User: The target is a cupin domain-containing protein from Paracoccaceae.

Target sequence: MRTRSAPPRRTLSRFDTSTFTPLLAFGDSEGTMLWHNISFDAESGTGSYMLVMAPGASSAPHRHRGAEEFYVLEGELIDFDGQIYRAGDFVRLAPGTAHSSLSPEGCKLLVTHWGRTERVGIGELEPLS

Starting minibinder: DELQAIARRLMKEGEAAIEQDEDGEERFEKYLDRVMEKLGKRVKSEDESKLLYRMRELVEHHMRLVKKELRGELDDDDDGFL

Predicted starting complex, target first:
């Protein structure tokens, strides 16, 4: 019945993995990435979400047209150029960045996008530093 | 850092080997095993051991991506995010 109500002024999300569902993006057809949406809008490619990458999860090469920022709550994430991100790190990838990442032991992230993503070939991946 | 530079070099070498032929992939995998063994003998801390493990996983992941690309098996539409 409340399908047309105005959006709430406040939403509160806690990192509770029981609320997470498969994120079927970045080439992950097997559901090794689980997410809980906060404000992400697929049409614009902007907004935030919480993400769990299972051990061994990875993303296919992709480009962020806008910036991507993420905070590592737990675990570690390795970018394609060898940079390791650990719990407590906050990372900003500038607009136009293309990358692929891997989490051998799994991780938990808070992610924000400021633009759409697109698939790219491996040859488009350049070191980020 | 030095290990990151080595990993990037290995990824380029593995990519070239796979693109050359299937025998090149097997030669590179044996080469990678030897490199990891030599580096492992020089590890002096748990931190270095973890870095070496992560480097190997990254190189192997890159090789899987290269093979998928050559086979045309990478998904063609990540643009929509869901």
């Amino acid at each position: 019945m409340r399908t047309r109500s105005a959006p709430p002024r406040r939403t509160l999300s806690r990192f509770d993995t029981s609320t997470f569902t498969p994120l079927l993006a970045f080439g992950d057809s097997e559901g090794t990435m689980l997410w809980h949406n906060i404000s992400f809008d697929a049409e614009s490619g902007t907004g935030s979400y919480m993400l769990v990458m299972a051990p061994g999860a990875s993303s296919a090469p992709h480009r962020h047209r806008g910036a991507e920022e993420f905070y590592v709550l737990e675990g570690e994430l390795i970018d394609f150029d060898g940079q390791i991100y650990r719990a407590g790190d906050f990372v900003r990838l500038a607009p136009g960045t293309a990358h692929s990442s891997l989490s051998p032991e799994g991780c938990k992230l808070l992610v924000t996008h400021w633009g759409r993503t697109e698939r790219v070939g491996i040859g488009e991946l350049e070191p980020l530093s | 850092d030095e290990l990151q530079a080595i990993a990037r070099r290995l990824m380029k070498e593995g990519e070239a080997a796979i693109e050359q032929d299937e025998d090149g992939e097997e030669r590179f995998e044996k080469y990678l095993d030897r490199v990891m063994e030599k580096l492992g003998k020089r590890v002096k801390s748990e931190d270095e051991s973890k870095l070496l493990y992560r480097m190997r996983e990254l190189v192997e992941h890159h090789m899987r991506l290269v093979k998928k690309e050559l086979r045309g098996e990478l998904d063609d539409d990540d643009d929509g995010f869901l």

Expert: Nothing here is measured; all structures and effects on binding are computed predictions.

User: Is the binder with Gly80→Phe stronger or weaker than the starting design?

Expert: Neither; it is predicted to be about on par, so the start remains the parent, the design to beat. The loop glycine has no steady contact, whereas the ring rests against target Leu23 and Phe26. Binder Phe81 loses Phe26 and other contacts drop away, which may cancel the gain.

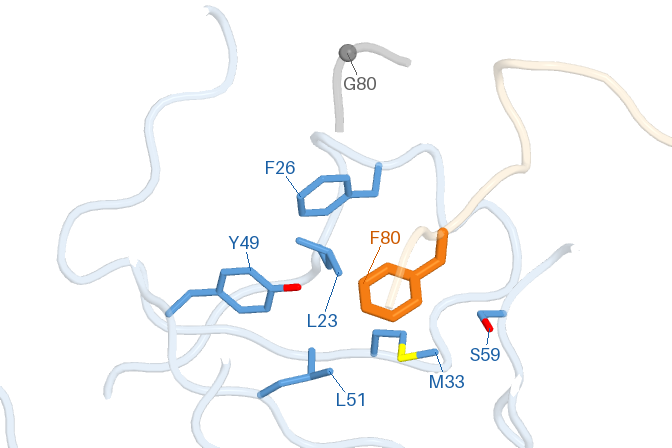
Gly80→Phe near target Leu23 and Phe26, with the old residue overlaid in gray, the new in orange and the target's in blue. Only one of the repeated predictions is pictured each time, with dashes for its possible hydrogen bonds; the discussion ignores those that don't recur across predictions.

User: Would Lys12→Arg/Glu57→Ala/Phe81→Gly be a stronger or weaker candidate?

Expert: It seems equivalent in the predictions and is not kept. Position 12 makes no steady contact, and 57 still touches target Pro104. Removing the ring at 81 gives up a largely aromatic target patch, but binder Leu82 picks up Phe26 and Phe40 there, perhaps compensating.

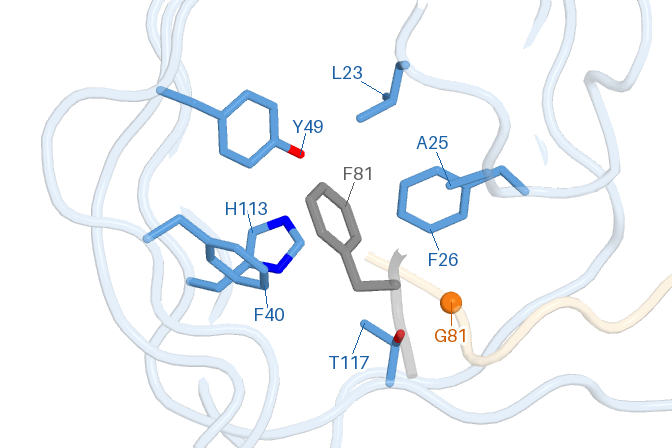
Phe81→Gly beside target Leu23, Phe26, Phe40 and Tyr49.

User: What is the net effect of Leu82→Lys?

Expert: None is predicted, and the parent stays. The terminal leucine only grazes target Leu24 and lysine finds no lasting partner, so little seems at stake in this pose.

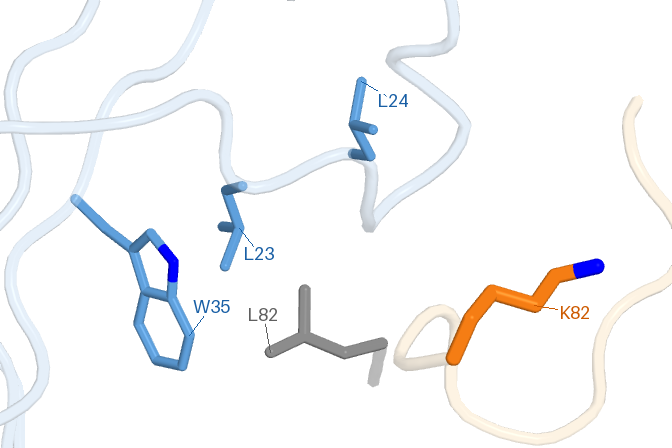
Leu82→Lys with target Leu23, Leu24 and Trp35.

User: Is Leu74→Trp stronger or weaker than the parent?

Expert: Stronger, by prediction, and it becomes the parent. The loop leucine hardly reaches target Arg119, while tryptophan lies against Ala60, Pro61 and Arg119. Its broad ring probably covers surface that leucine cannot.

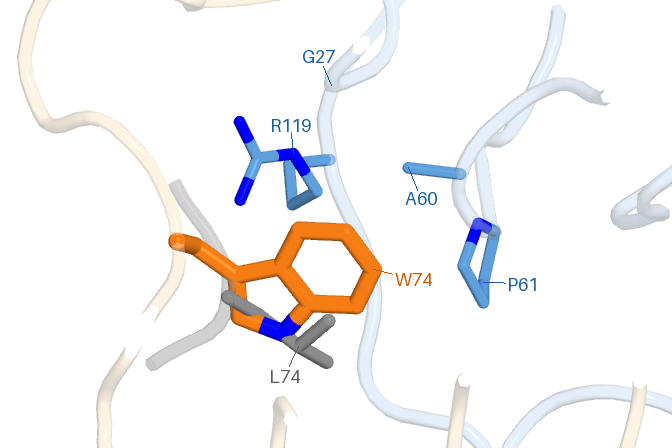
Leu74→Trp among target Ala60, Pro61 and Arg119.

User: Would Tyr53→Leu/Leu58→Ile/His61→Phe bind more strongly or more weakly?

Expert: Neither, as modelled, so the parent stands. In the binder's third helix, Leu53 loses target Pro104, while Ile58 adds target Asp79. Phe61 exchanges a hydrogen bond to target Ser100 for wider packing. These changes may offset each other.

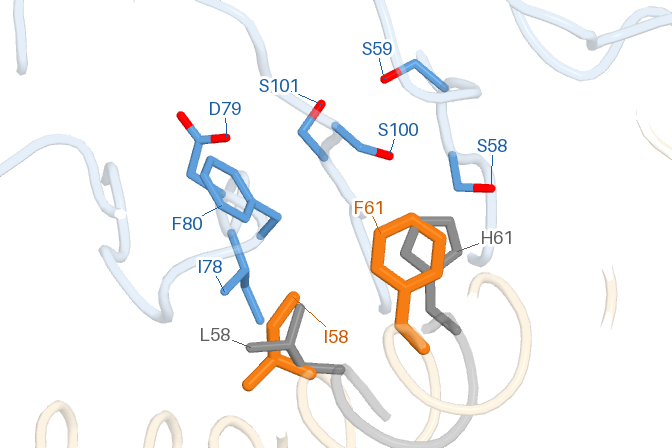
His61→Phe and Leu58→Ile near target Ser58, Ile78, Phe80 and Ser100.

User: What does His61→Asn do to binding overall?

Expert: It brings a predicted gain and is carried forward. The hydrogen bond moves from target Ser100 to Ser58, and contact with Leu102 persists. The smaller polar side chain may fit better among these serines, even though binder Leu65 loses target Ile122.

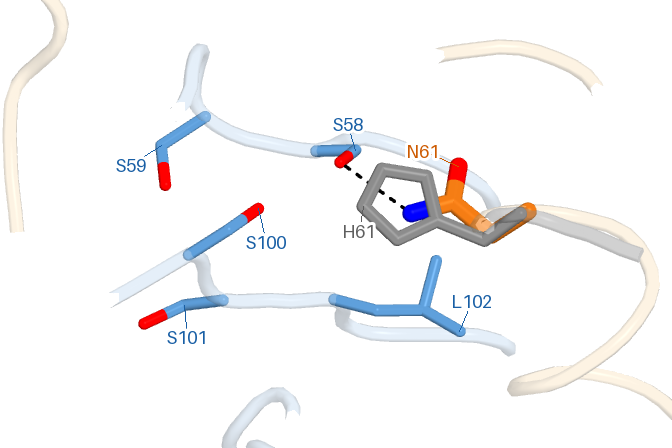
His61→Asn with target Ser58, Ser100 and Leu102.

User: Is Leu3→Tyr/Ala7→Arg/Leu82→Val a stronger or weaker binder?

Expert: Stronger in the predictions, and all three replacements join the parent. In the first helix, Tyr3 makes no steady contact, but Arg7, unlike alanine, hydrogen-bonds to the backbone of target Phe80 and Asp81.

The binder's tail already sits differently from the start, with Leu82 against target Phe70, Leu77, Leu109 and Val111. Valine instead touches target Leu51, and its backbone bonds to His99 and Ser101. Arg7 and Val82 are both plausible contributors, but neither is tested alone.

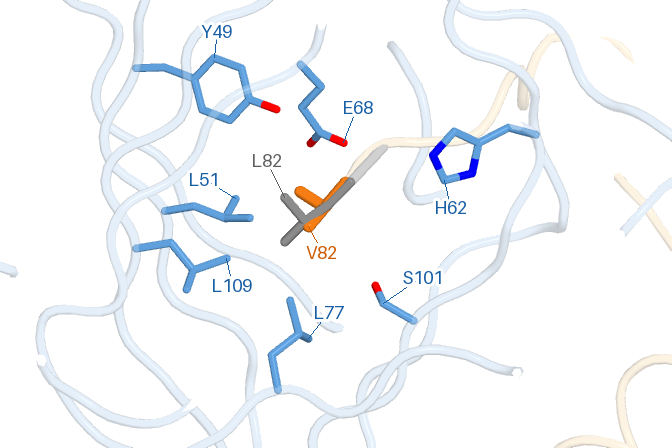
Leu82→Val amid target Leu51, His62, Leu77 and Ser101.

User: Would Gln4→His/Arg7→Lys/Asp78→Glu make a stronger or weaker candidate?

Expert: Weaker, the predictions suggest, so it is dropped. His4 settles against target Gly82, but Lys7 retains only the bond to target Asp81. In the loop, Glu78 loses aspartate's bond to the backbone of target Ser29. Charge is preserved at 7 and 78, so side-chain shape may matter there.

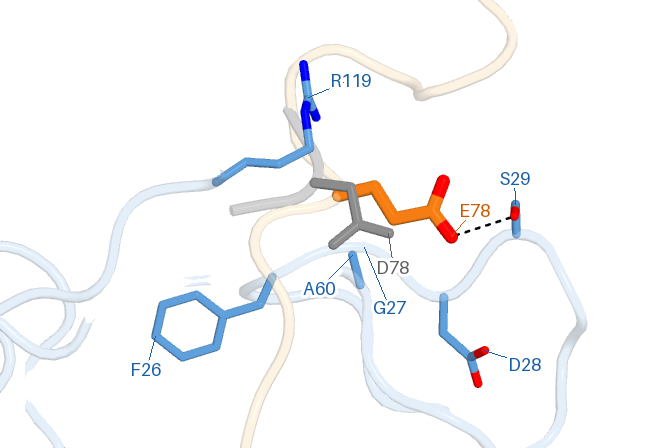
Asp78→Glu beside target Gly27, Ser29 and Arg119.

User: What is the net effect of Phe81→Gly alone?

Expert: A loss in predicted binding, so phenylalanine stays. Its ring contacts target Leu23, Phe26, Gly27, Phe40, Tyr49 and His113, whereas glycine only skims the surface. The earlier candidate that tolerated this replacement had a different tail arrangement, with Leu82 apparently able to stand in.

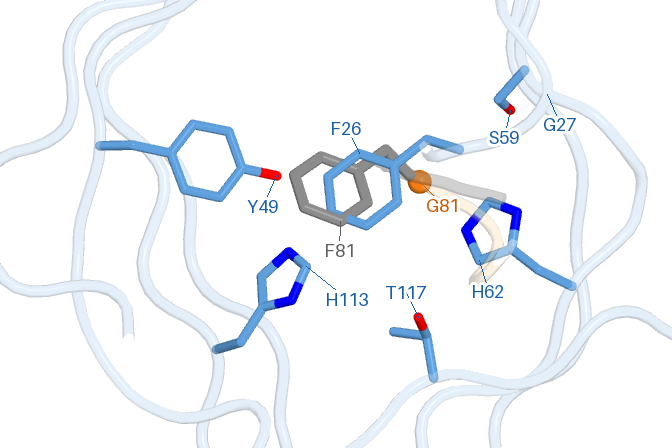
Phe81→Gly near target Phe26, Tyr49 and His113.

User: Is Arg7→Glu/Asp79→Ala/Gly80→Ala stronger or weaker than the parent?

Expert: Far weaker, as computed. Glu7 bonds to the backbone of target Gly82 but loses arginine's bonds and puts negative charge beside target Asp81. The alanines give up the loop's backbone hydrogen bonds to target Thr117 and Arg119. Either repulsion or a loosened loop could contribute.

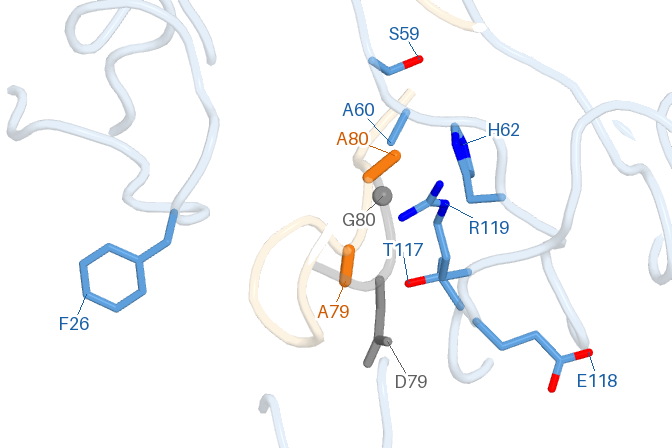
Asp79→Ala and Gly80→Ala with target His62, Thr117 and Arg119.

User: Would Glu57→Gln/Leu58→Phe/Glu69→Arg strengthen or weaken binding?

Expert: It is expected to weaken it greatly. In the parent, these helix positions meet target Pro104, Ile78 and Ile122, respectively. The candidate cannot be placed reliably on the target, so there are no new contacts to explain the loss.

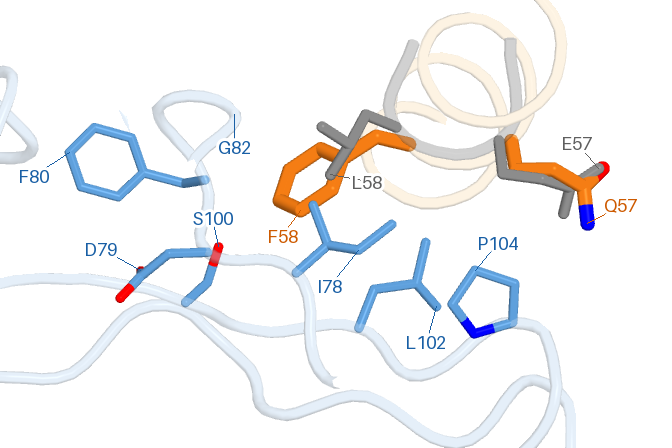
Leu58→Phe and Glu57→Gln with target Ile78, Leu102 and Pro104.

User: How does binding change with Tyr53→Glu/His62→Tyr/Phe81→Gly?

Expert: It is predicted to fall. Glu53 loses tyrosine's contacts with target Pro104 and Glu105, Tyr62 keeps target Ile122, and the pose shifts. Removing the Phe81 ring already hurts this parent on its own, so the other replacements cannot be judged.

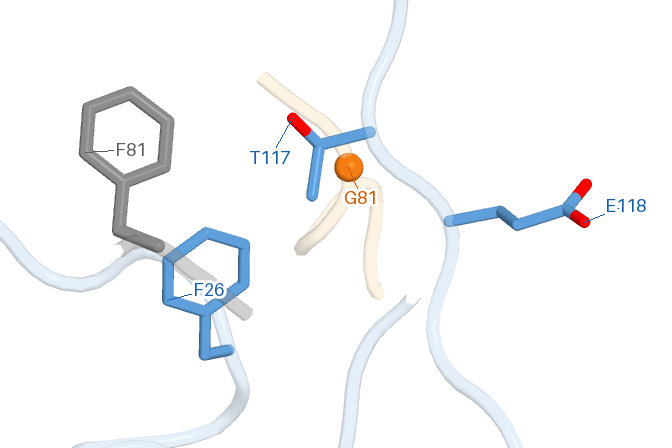
Phe81→Gly near target Phe26, Thr117 and Glu118, with the old binder laid onto the new pose.

User: Is Leu51→Val a stronger or weaker binder?

Expert: Neither; its computed binding is about level, and the parent is retained. Binder Leu51 only brushes target Ile84 and valine makes no steady contact, suggesting a peripheral position.

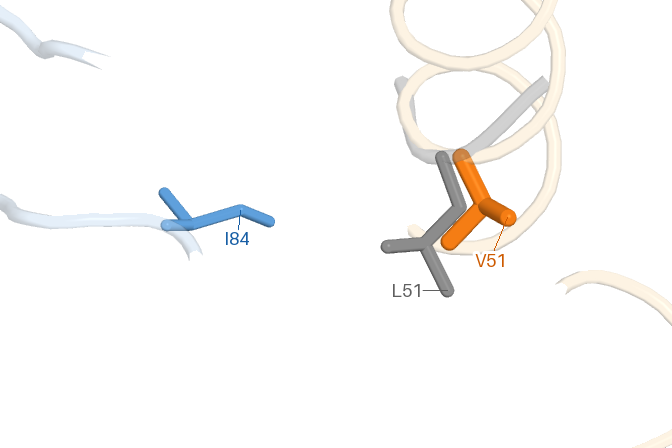
Leu51→Val beside target Ile84.

User: Would Arg54→Gln/Lys68→Met/Gly80→Arg be stronger or weaker?

Expert: Weaker, it seems from the predictions. Gln54 replaces a salt bridge to target Glu76 with a hydrogen bond, Met68 loses the bridge to target Glu30, and Arg80 loses the backbone bond to target Thr117. A new bridge from binder Lys50 to Glu76 apparently cannot make up for this.

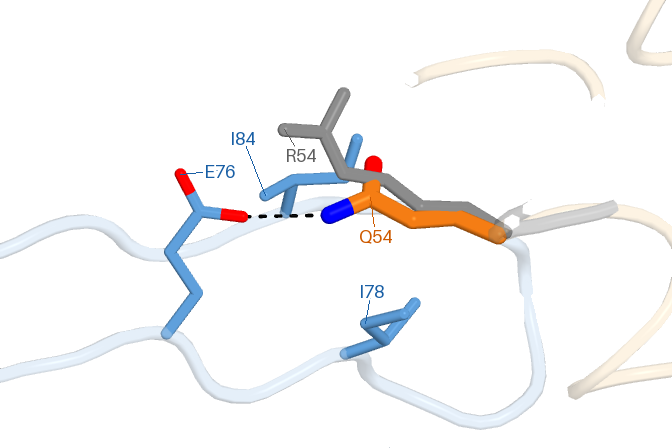
Arg54→Gln with target Glu76, Ile78 and Ile84.

User: What is the net result of Arg64→Tyr/Leu65→Val/Gly80→Phe?

Expert: A large predicted loss. Tyr64 gives up a salt bridge to target Glu30, while Val65 still touches target Pro61 and Ile122. Phe80 loses the backbone bond to target Thr117. That replacement is tolerated in the starting design, which lacks this bond, so glycine may matter only in the present loop arrangement.

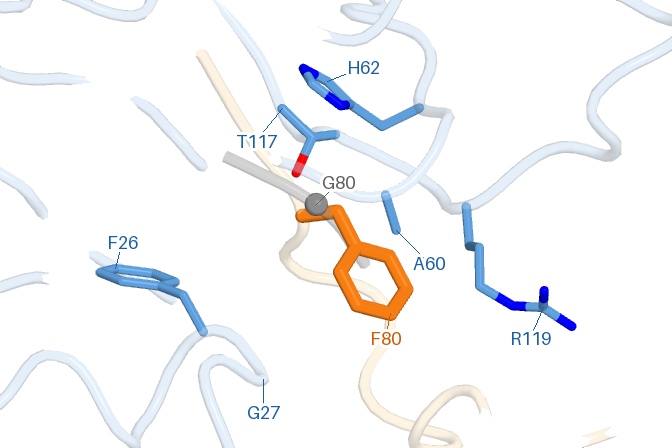
Gly80→Phe near target Phe26, His62 and Thr117.

User: Is Arg7→Leu/Glu69→Asp/Trp74→Asp stronger or weaker than the parent?

Expert: Far weaker, by prediction. Leu7 cannot make arginine's side-chain hydrogen bonds, and the shorter Asp69 loses the bond to the backbone of target Ile122. Asp74 keeps only a glancing contact with target Arg119. Given tryptophan's earlier benefit, its removal probably explains part of the drop.

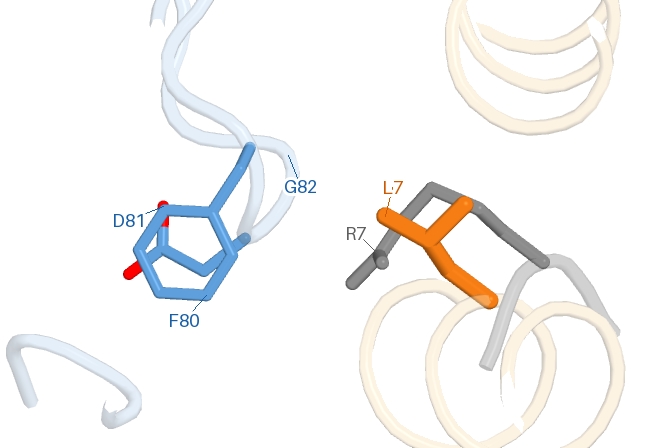
Arg7→Leu beside target Phe80, Asp81 and Gly82.

User: Would Leu51→Ile/Leu65→Thr/Asp75→Gly be a stronger or weaker candidate?

Expert: Much weaker, as modelled. Ile51 has no steady contact. Thr65 still meets target Pro61 and Ile122 but brings a hydroxyl to a nonpolar patch. Gly75 loses target Ser29 and Arg119 and may make the loop too flexible. Their separate effects are unknown.

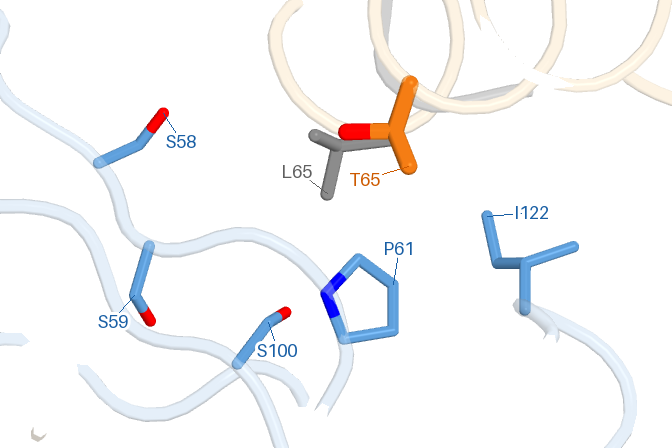
Leu65→Thr with target Ser58, Pro61 and Ile122.

User: What is the net effect of Leu58→Ala?

Expert: A loss in computed binding, so leucine stays. It rests on target Ile78 and Leu102, whereas alanine scarcely reaches Leu102. Binder Tyr53 and Leu65 also lose contacts, suggesting that this hydrophobic side chain helps seat the helix.

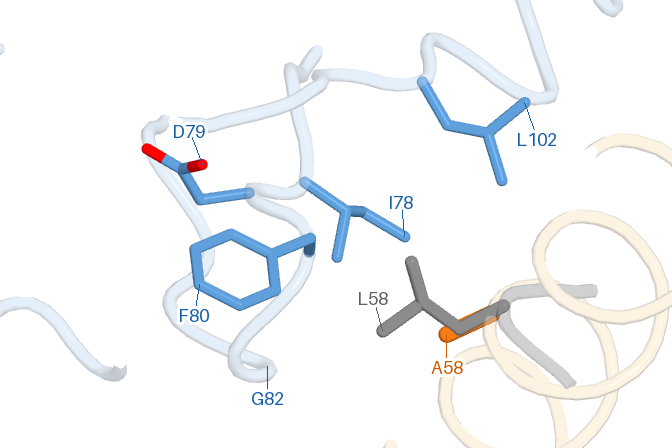
Leu58→Ala near target Ile78, Phe80 and Leu102.

User: Which design comes out best overall?

Expert: The one carrying Leu3→Tyr/Ala7→Arg/His61→Asn/Leu74→Trp/Leu82→Val. It is predicted to bind far better than the start, with a confidently modelled interface.

Final sequence: DEYQAIRRRLMKEGEAAIEQDEDGEERFEKYLDRVMEKLGKRVKSEDESKLLYRMRELVENHMRLVKKELRGEWDDDDDGFV

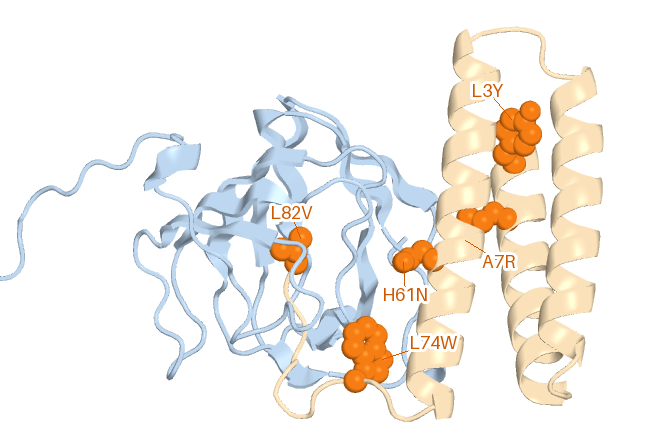
The final complex, with the target pale blue, the binder pale orange and side chains that differ from the start as orange spheres.

User: What does this target want from a binder?

Expert: The predictions favor an interface carried by the binder's third helix and the tail after it. Single replacements give the clearest support. In the helix, they favor leucine's hydrophobic bulk at 58 against target Ile78 and Leu102, and a small polar asparagine at 61 for target Ser58. In the tail, they favor tryptophan at 74 over target Ala60, Pro61 and Arg119, and phenylalanine at 81 in the aromatic patch.

Grouped replacements suggest, less firmly, keeping binder Arg7 and Glu69 for hydrogen bonds to the target backbone, Leu65 for nonpolar packing, and positive charges at 54, 64 and 68 facing target Glu76 and Glu30. They also favor binder Asp75, Asp78, Asp79 and Gly80, whose backbone bonds hold the loop along target Thr117 and Arg119.

The predictions argue against shrinking the hydrophobic anchors, removing those salt bridges or disturbing the seated loop, and even replacements that preserve charge can carry a cost.